Researcher: The surface this binder covers is mostly one face of a target helix, where phenylalanine, proline, methionine, alanine and tyrosine form a largely nonpolar strip. The target is a bacterial phosphatidic acid phosphatase type 2/haloperoxidase domain-containing protein.

Its sequence is: MNDRYLPTPEPKPQYHPDSYQESQAVVEAMKNPDMEYFLLTDESPRAAYIQYLENHNLEYDPEKLAEIIKDSFPLVMAHKTYYNRPRPAQVNSQITPEPSETAKTPAYPSGHTFQSYLIAQHLSKKYPRHTLSFYRIARRIAHARVSVGLHYPSDNAKAFHLAHSL

The starting design, a 64-residue minibinder, is: MATKEQLLAQIRKSLRHMFRYQYAAGADEDDEEENERIERMIEESLAKAEKIVDRLLAGDDNVA

Folding the sequences together gives this model.
């Protein structure tokens, strides 16, 4: 039914790290899953930033945050389609990932992580004194996806690199 | 072994499918204005994504 959205094993490992070897790091991370942050952010990374901003009485533009997500989607999908990296559960039968409607695309790079760093960059320009907190949120979102079996750590590293190459 | 043109065509096809899936989810098929907006979003997204894919195929994997 949805097999067309999931990657097949690919013959080009030189474009991304070895997926089976790295899936062992996913198995390890899954011993302590961050279910709270996964559930908070699976639909959108915005939810974690909005929670922080409201808890600190910081004003924000919800339409600008939505625009960042919308504008980033073609960019991340171009990379995902090019690399066509299989997700951890597709290469390691020990991994039973949490269900996610946003995890039906190739793994590399992580879309949630890419978007999270773009939001962190935007908000850090407005609130420089909160920069470390915005990046801590991004790292927690990124790790949460690994901890529930949806991504490899290197998917997050690539997403960080791309967000800081803009 | 697939040619670059065959790979690009397959990538383009996959991108169009994924953008349609994303943008048309829950859309009212009978709302002509909404459907036209969705098609514009798909074409804009394809144009952006294809530029990136072209650069990736040329060996520049640092594009965004």
């Amino acid at each position: 039914m949805n097999d067309r959205y999931l990657p097949t094993p690919e013959p080009k490992p030189q474009y991304h790290p070895d997926s089976y070897q790295e899936s062992q790091a996913v198995v390890e991370a899954m011993k302590n899953p961050d279910m709270e942050y996964f559930l908070l952010t699976d639909e959108s990374p915005r939810a974690a930033y909005i929670q922080y901003l409201e808890n600190h009485n910081l004003e924000y533009d919800p339409e600008k945050l939505a625009e960042i997500i919308k504008d980033s989607f073609p960019l991340v999908m171009a990379h995902k389609t090019y690399y066509n990296r299989p997700r951890p559960a597709q290469v390691n039968s020990q991994i039973t990932p949490e269900p996610s409607e946003t995890a039906k695309t190739p793994a590399y790079p992580s879309g949630h992580t890419f978007q999270s760093y773009l939001i962190a960059q935007h908000l850090s320009k407005k609130y420089p004194r909160h920069t470390l907190s915005f990046y801590r949120i991004a790292r927690r979102i990124a790790h949460a996806r690994v901890s529930v079996g949806l991504h490899y750590p290197s998917d997050n590293a690539k997403a960080f690199h791309l967000a800081h190459s803009l | 072994m697939a040619t670059k043109e065959q790979l690009l065509a397959q990538i383009r096809k996959s991108l169009r499918h994924m953008f349609r899936y994303q943008y048309a989810a829950g859309a009212d098929e009978d709302d002509e204005e909404e459907n036209e907006r969705i098609e514009r979003m798909i074409e804009e997204s394809l144009a952006k994504a294809e530029k990136i894919v072209d650069r990736l195929l040329a060996g520049d994997d640092n594009v965004a």

How should I read what follows?

Modeller: Every structure and binding outcome here comes from computation, and none from measurement. The binder lays two helices against that strip. Each round makes one or more swaps in the incumbent, the best design so far, and is compared with it.

Researcher: The first round is I11L/Y23I/A64K. What do the original residues touch, and what happens?

Modeller: In the binder's first helix, Ile11 rests on target Thr81 and Tyr23 on target Phe73, while the terminal Ala64 meets target Leu166. Predicted affinity falls sharply, and the variant has no reliable placement. Losing an aromatic partner for Phe73 may contribute, but the three effects cannot be separated.

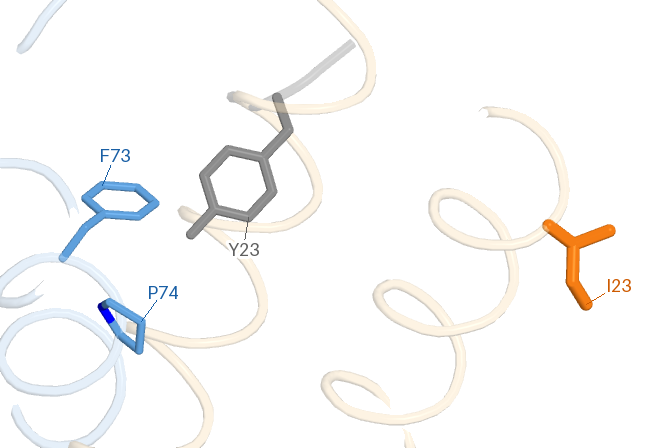
Y23I is overlaid on the earlier pose near target Phe73 and Pro74, with the old side chain gray, the new one orange and target residues blue. In every panel, a dashed line is a polar contact in that particular model; only those that persist from model to model count as bonds in the text.

Researcher: What about A49L, in the second helix?

Modeller: Binder Ala49 only grazes target Pro74 and Ala78. The swap is expected to reduce affinity, and the binding arrangement becomes uncertain. There may be too little room here for leucine.

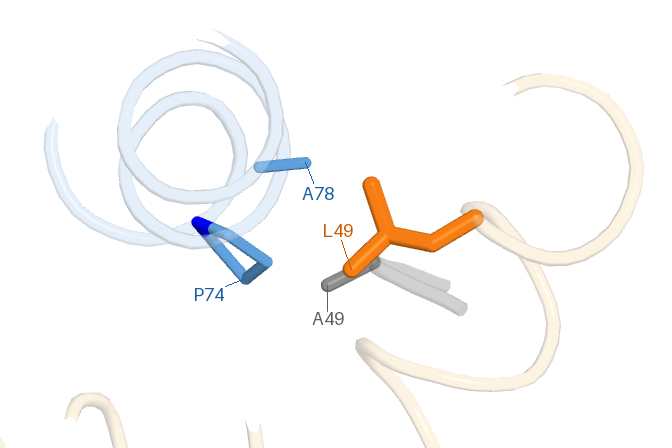
A49L is overlaid on the earlier pose beside target Pro74 and Ala78.

Researcher: And valine there, as part of H17L/A49V/D61Y?

Modeller: Besides Ala49, this changes binder His17, in the first helix with no steady partner, and Asp61, in the tail loop, which brushes target Tyr83 and Lys158. The set is computed to be strongly unfavorable, with no dependable pose. Crowding at position 49 and losing a negative charge near Lys158 are both possible causes.

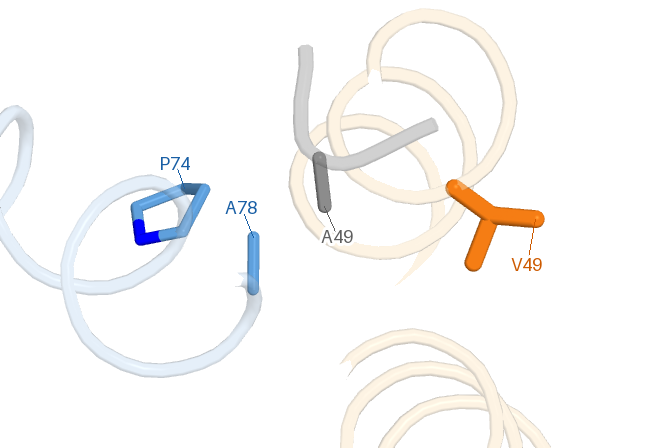
A49V is overlaid on the earlier pose beside target Pro74 and Ala78.

Researcher: How does F19H/S45G/N62Y fare?

Modeller: Binder Phe19 lies against target Phe73, Pro74 and Met77. Binder Ser45 also touches Pro74, and the tail's Asn62 skims target Ser165. Predicted affinity falls, and the new contacts are uncertain. Histidine is more polar than phenylalanine and glycine tends to loosen helices, so either could be involved.

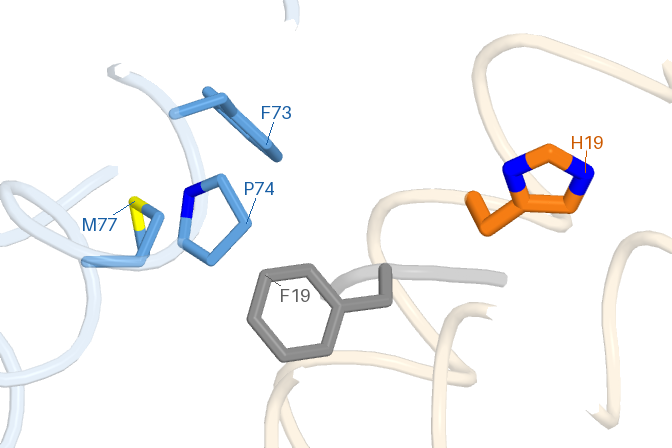
F19H is overlaid on the earlier pose among target Phe73, Pro74 and Met77.

Researcher: What does D61N do alone?

Modeller: It replaces the binder aspartate lying lightly against target Tyr83 and Lys158. This is expected to reduce affinity greatly, and no clear pose emerges. Asparagine is similar in size but neutral, which suggests that the charge near Lys158 matters more than the faint contact implies.

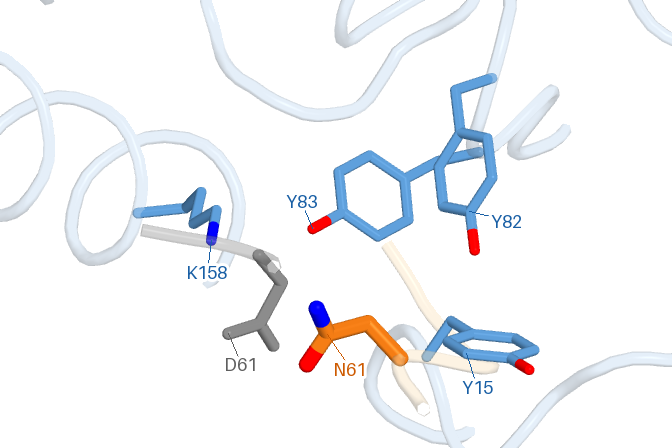
D61N is overlaid on the earlier pose near target Tyr15, Tyr82, Tyr83 and Lys158.

Researcher: Next comes L15M/S45F/V63L.

Modeller: Binder Leu15 sits on target Met77 and Thr81, Ser45 sits on target Pro74, and Val63 just reaches target His79 and Leu162. Predicted affinity rises sharply, and this becomes the incumbent.

The binder shifts. Its Met15 meets target Phe73 and Met77, its Phe45 covers target Lys70, Phe73 and Pro74, and its Leu63 has no steady partner. Binder Leu7 and Gln10 gain contact with target Thr81, while binder Met18 and Phe19 lose some packing. A ring covering more nonpolar surface than serine could is a plausible explanation, although no swap is isolated.

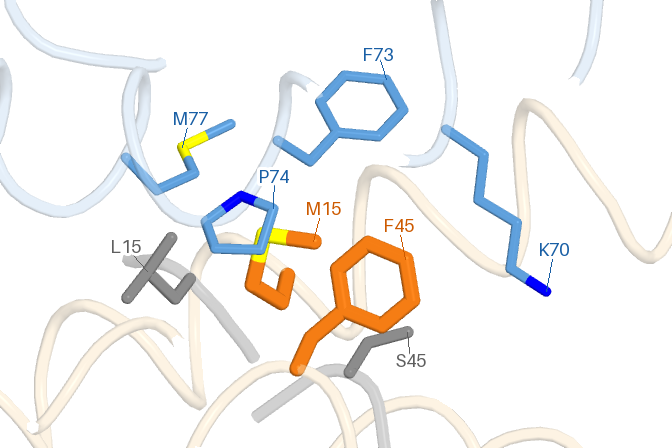
L15M and S45F are shown with target Lys70, Phe73, Pro74 and Met77, the old binder laid onto the new pose.

Researcher: On that design, what comes of L7R/M18Q/L56F?

Modeller: Binder Leu7 touches target Thr81 and Tyr82, and Met18 touches target Thr102. In the second helix, Leu56 nestles among target Ala78, His79 and Tyr82. The combination is computed to be highly unfavorable, leaving the placement unresolved. Two nonpolar side chains turn polar and another grows, any of which might disturb the fit.

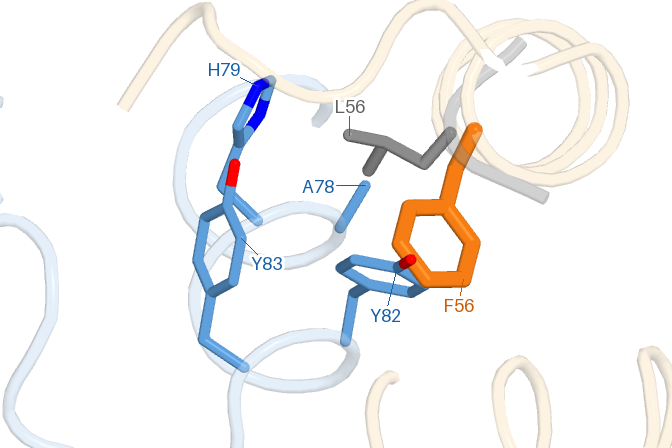
L56F is overlaid on the earlier pose among target Ala78, His79, Tyr82 and Tyr83.

Researcher: And the single swap I52Y?

Modeller: Ile52, on the binder's second helix, contacts target Pro74, Leu75 and Ala78. Predicted affinity drops steeply, with no trustworthy pose. The larger ring may be hard to accommodate in this particular design.

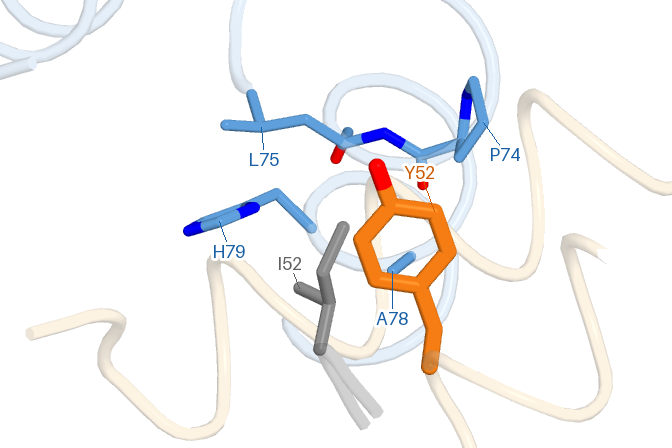
I52Y is overlaid on the earlier pose near target Pro74, Leu75, Ala78 and His79.

Researcher: What about I11T/L56Q/L63V?

Modeller: Binder Ile11 now lies on target Met77, Ala78 and Thr81, Leu56 keeps its place by target Tyr82, and Leu63 lacks a regular contact. These swaps are expected to reduce affinity substantially. The pose is uncertain, but making two nonpolar interface residues polar is a likely cost.

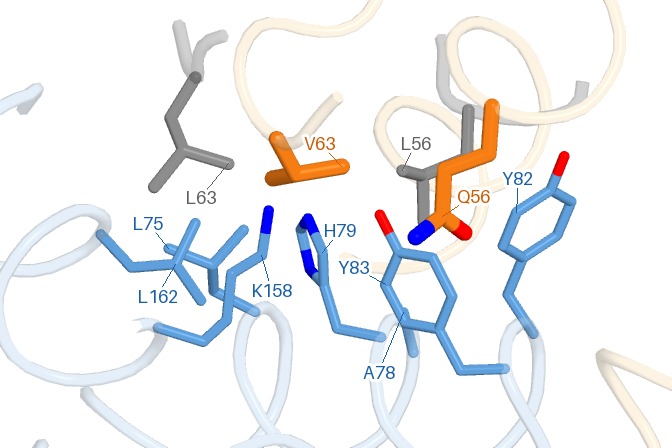
L56Q and L63V are shown with target Leu75, Ala78, His79, Tyr82, Tyr83, Lys158 and Leu162.

Researcher: What happens with Q22L?

Modeller: Gln22, on the binder's first helix, hydrogen bonds to the backbone of target Glu43. The swap is expected to enhance affinity, and it joins the incumbent. Leu22 settles against target Phe73. Binder Met18 and Phe19 also gain that ring as binder Met15 and Phe45 leave it, and Met18 regains target Met77. Nonpolar packing around Phe73 seems to be worth more than the hydrogen bond.

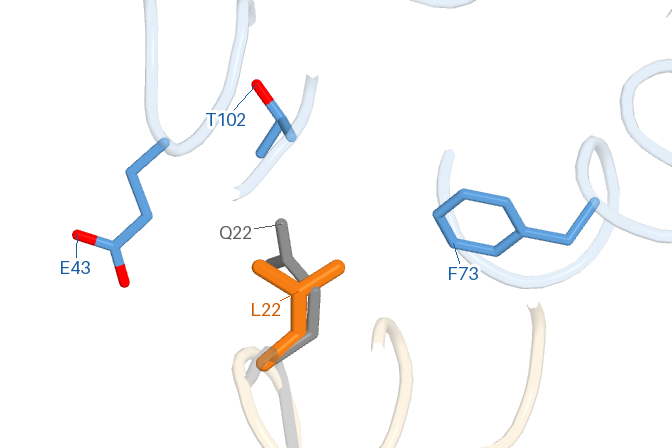
Q22L is shown with target Glu43, Phe73 and Thr102.

Researcher: And M1Q, at the start of the chain?

Modeller: Binder Met1 makes only glancing contact with target Glu10. Predicted affinity is essentially unchanged, so the incumbent stays. Gln1 finds no lasting partner, as might be expected of a loose end that contributes little.

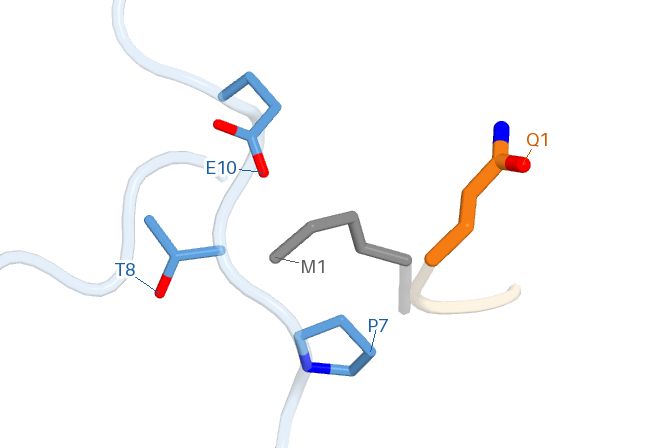
M1Q is shown near target Pro7, Thr8 and Glu10.

Researcher: How about F45S/I52Y/R55K, all in the second helix?

Modeller: Binder Phe45 covers target Lys70 and Pro74, Ile52 meets target Pro74, Leu75 and Ala78, and Arg55 has no consistent contact. The round is computed to be very unfavorable, and the binder cannot be placed reliably. Removing the Phe45 ring may uncover nonpolar surface, but this round alone cannot assign the loss.

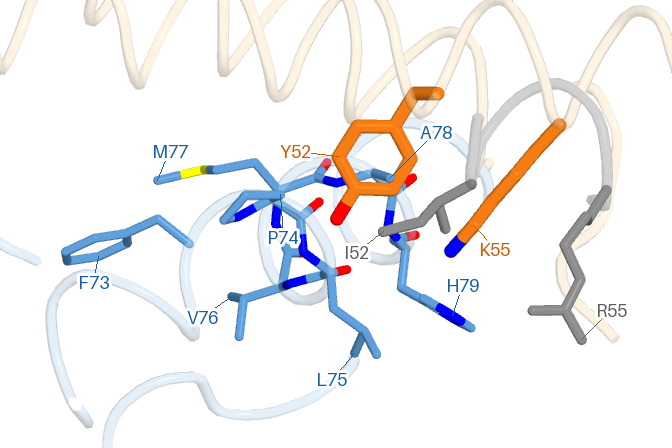
I52Y and R55K are overlaid on the earlier pose along target Phe73 through His79.

Researcher: What does I52Y do by itself, now that the binder carries Leu22?

Modeller: Ile52 starts from those same contacts with target Pro74, Leu75 and Ala78. This time predicted affinity holds about level, and the incumbent is kept. Tyr52 touches Pro74 and Leu75 but not Ala78, and binder Leu63 loses a contact it has in the incumbent, with target Leu162. Tolerance of tyrosine apparently depends on the rest of the design, though the contacts do not show why. It also points suspicion in the previous round toward F45S, without excluding R55K.

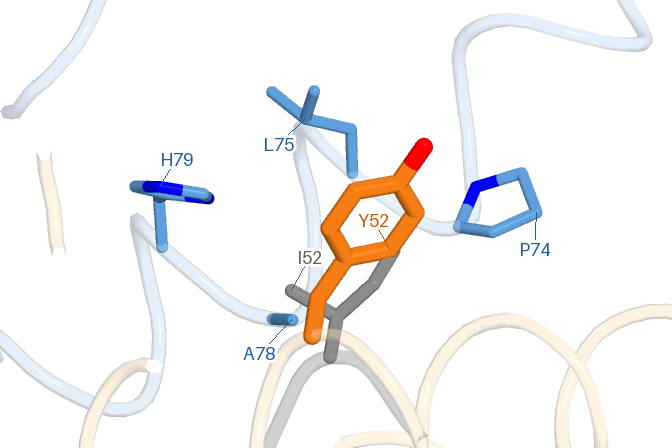
I52Y is shown with target Pro74, Leu75, Ala78 and His79.

Researcher: What about L56I?

Modeller: Binder Leu56 fits against target Ala78, His79 and Tyr82. Predicted affinity falls a long way. Ile56 keeps the same partners, but binder Met18 loses target Met77, binder Val53 loses target Ala78, and binder Asp61 loses target Tyr15. Isoleucine branches closer to the backbone, which may change how the helix sits and loosen packing elsewhere.

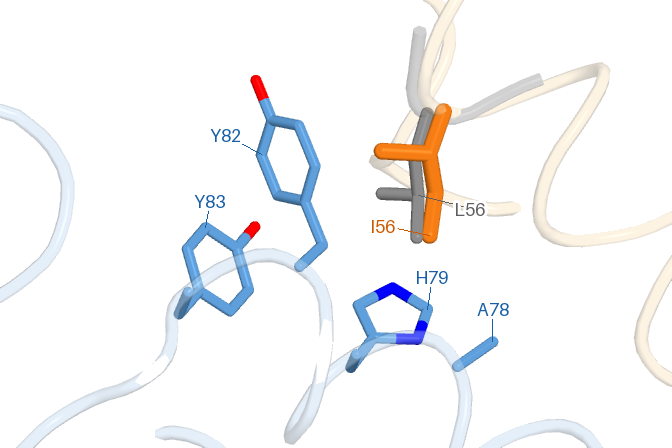
L56I is shown with target Ala78, His79, Tyr82 and Tyr83.

Researcher: And L7F/I11F/L22R, along the first helix?

Modeller: Binder Leu7 rests on target Thr81 and Tyr82, Ile11 on target Met77, Ala78 and Thr81, and Leu22 on target Phe73. Together the swaps are expected to reduce affinity markedly. The new residues retain those partners, yet binder Met18 and Phe19 leave Phe73, and binder His17 loses a hydrogen bond to target Glu101. The rings may displace the helix, or arginine may suit the nonpolar cluster poorly.

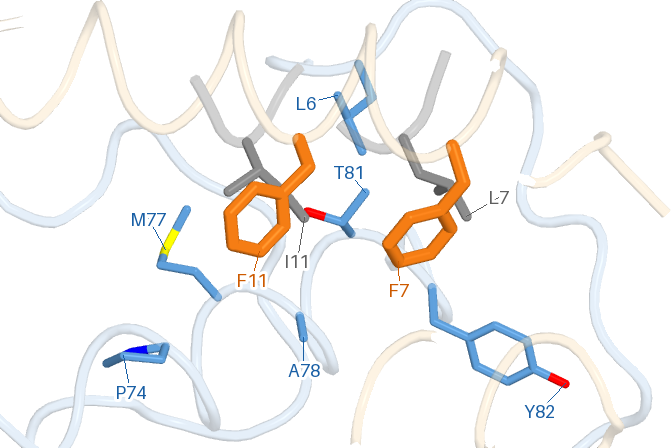
I11F and L7F are shown with target Leu6, Pro74, Met77, Ala78, Thr81 and Tyr82.

Researcher: What does L22K give?

Modeller: Binder Leu22 leans on target Phe73. The swap is computed to be unfavorable. Lys22 forms a salt bridge with target Glu43 and a hydrogen bond to its backbone, while binder Met18 and Tyr21 lose target Thr102 and binder Tyr23 loses target Lys70. As with glutamine, polar bonds to Glu43 seem a poor exchange for covering Phe73, perhaps because water competes for them.

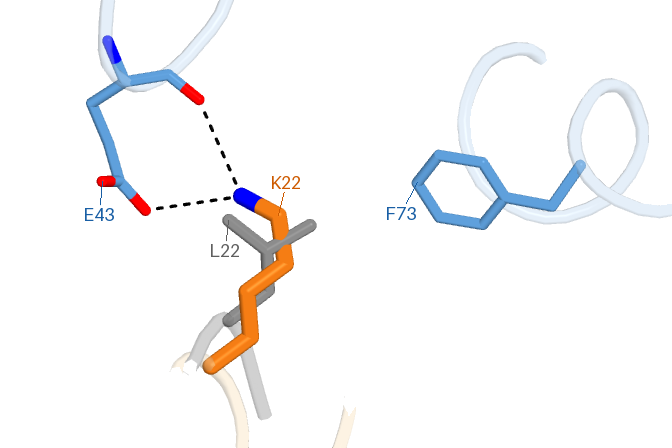
L22K is shown with target Glu43 and Phe73.

Researcher: Next is H17W/Y23W/L56I.

Modeller: Binder His17 hydrogen bonds to target Glu101 and touches target Lys104. Binder Tyr23 lies on target Lys70 and Phe73, and Leu56 on target Ala78, His79 and Tyr82. Predicted affinity falls heavily. Trp17 contacts target Arg4 and Lys104 without the hydrogen bonds, Trp23 keeps only Phe73, and Ile56 keeps its neighbors. Since L56I alone is predicted to be very costly, the tryptophans' share is unclear.

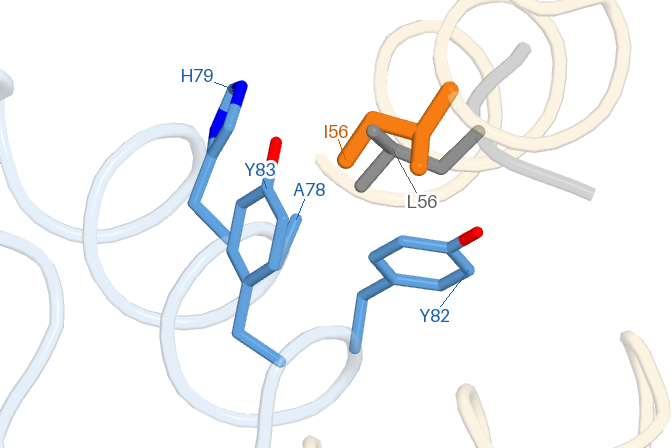
L56I is shown among target Ala78, His79, Tyr82 and Tyr83.

Researcher: How does L7R/M15W/M41F come out?

Modeller: Binder Leu7 meets target Thr81 and Tyr82, Met15 meets target Met77, and Met41, in the second helix, meets target Lys70. The trio is computed to be strongly unfavorable, with no settled pose. A charge at position 7 could spoil packing, as could rigid rings in place of flexible methionines.

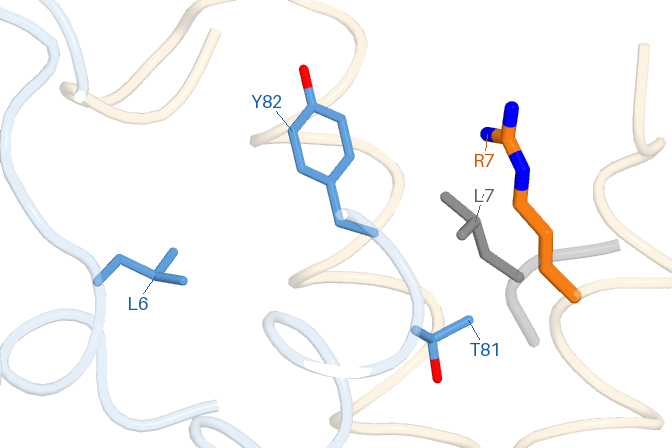
L7R is overlaid on the earlier pose near target Leu6, Thr81 and Tyr82.

Researcher: And L56T/N62Q/A64I?

Modeller: Binder Leu56 sits against target Ala78, His79 and Tyr82. In the tail, Asn62 grazes target His161 and Ser165, and Ala64 has no stable partner. A large fall in affinity is predicted, and the placement is doubtful. The smaller, polar threonine, branched like isoleucine, is the likeliest cause, though it is not isolated.

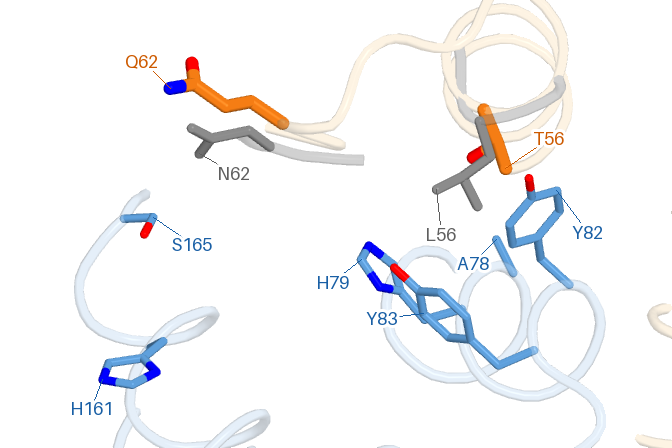
L56T and N62Q are shown with target Ala78, His79, Tyr82, Tyr83, His161 and Ser165.

Researcher: Which design is best overall?

Modeller: The one carrying L15M/Q22L/S45F/V63L. Its predicted affinity is far above that of the start, and its interface is modelled with confidence.

Its sequence is: MATKEQLLAQIRKSMRHMFRYLYAAGADEDDEEENERIERMIEEFLAKAEKIVDRLLAGDDNLA

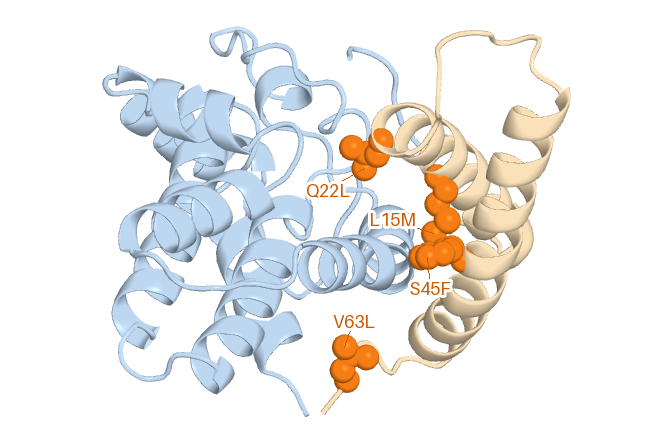
The whole final complex shows the target in pale blue and the binder in pale orange, with side chains that differ from the start as orange spheres.

Researcher: So what does this target want from a binder?

Modeller: The predictions favor closely fitted nonpolar side chains along the target helix from Lys70 to Tyr82. At one end, binder Met18, Phe19, Leu22 and Tyr23 surround target Phe73, with leucine preferred to glutamine or lysine at position 22. Binder Phe45 covers target Lys70 and Pro74, and Met15 meets target Met77, although their benefit appears only in a combined change. At the other end, binder Leu7, Ile11 and Leu56 cover the stretch around target Ala78, Thr81 and Tyr82. Position 56 seems to need leucine's shape, since even its isomer is strongly disfavored.

Polar contacts suit the edges. Binder Asp61 forms a salt bridge with target Lys158 and a hydrogen bond with target Tyr83, and the predictions favor keeping its charge. Binder His17 bonds to target Glu101, though its value is never isolated.

The predictions argue against leucine in place of the small Ala49, and tyrosine at binder position 52 is neutral at best. Combinations that put polar residues or larger rings at binder positions 7, 11 and 56 are all computed to be unfavorable.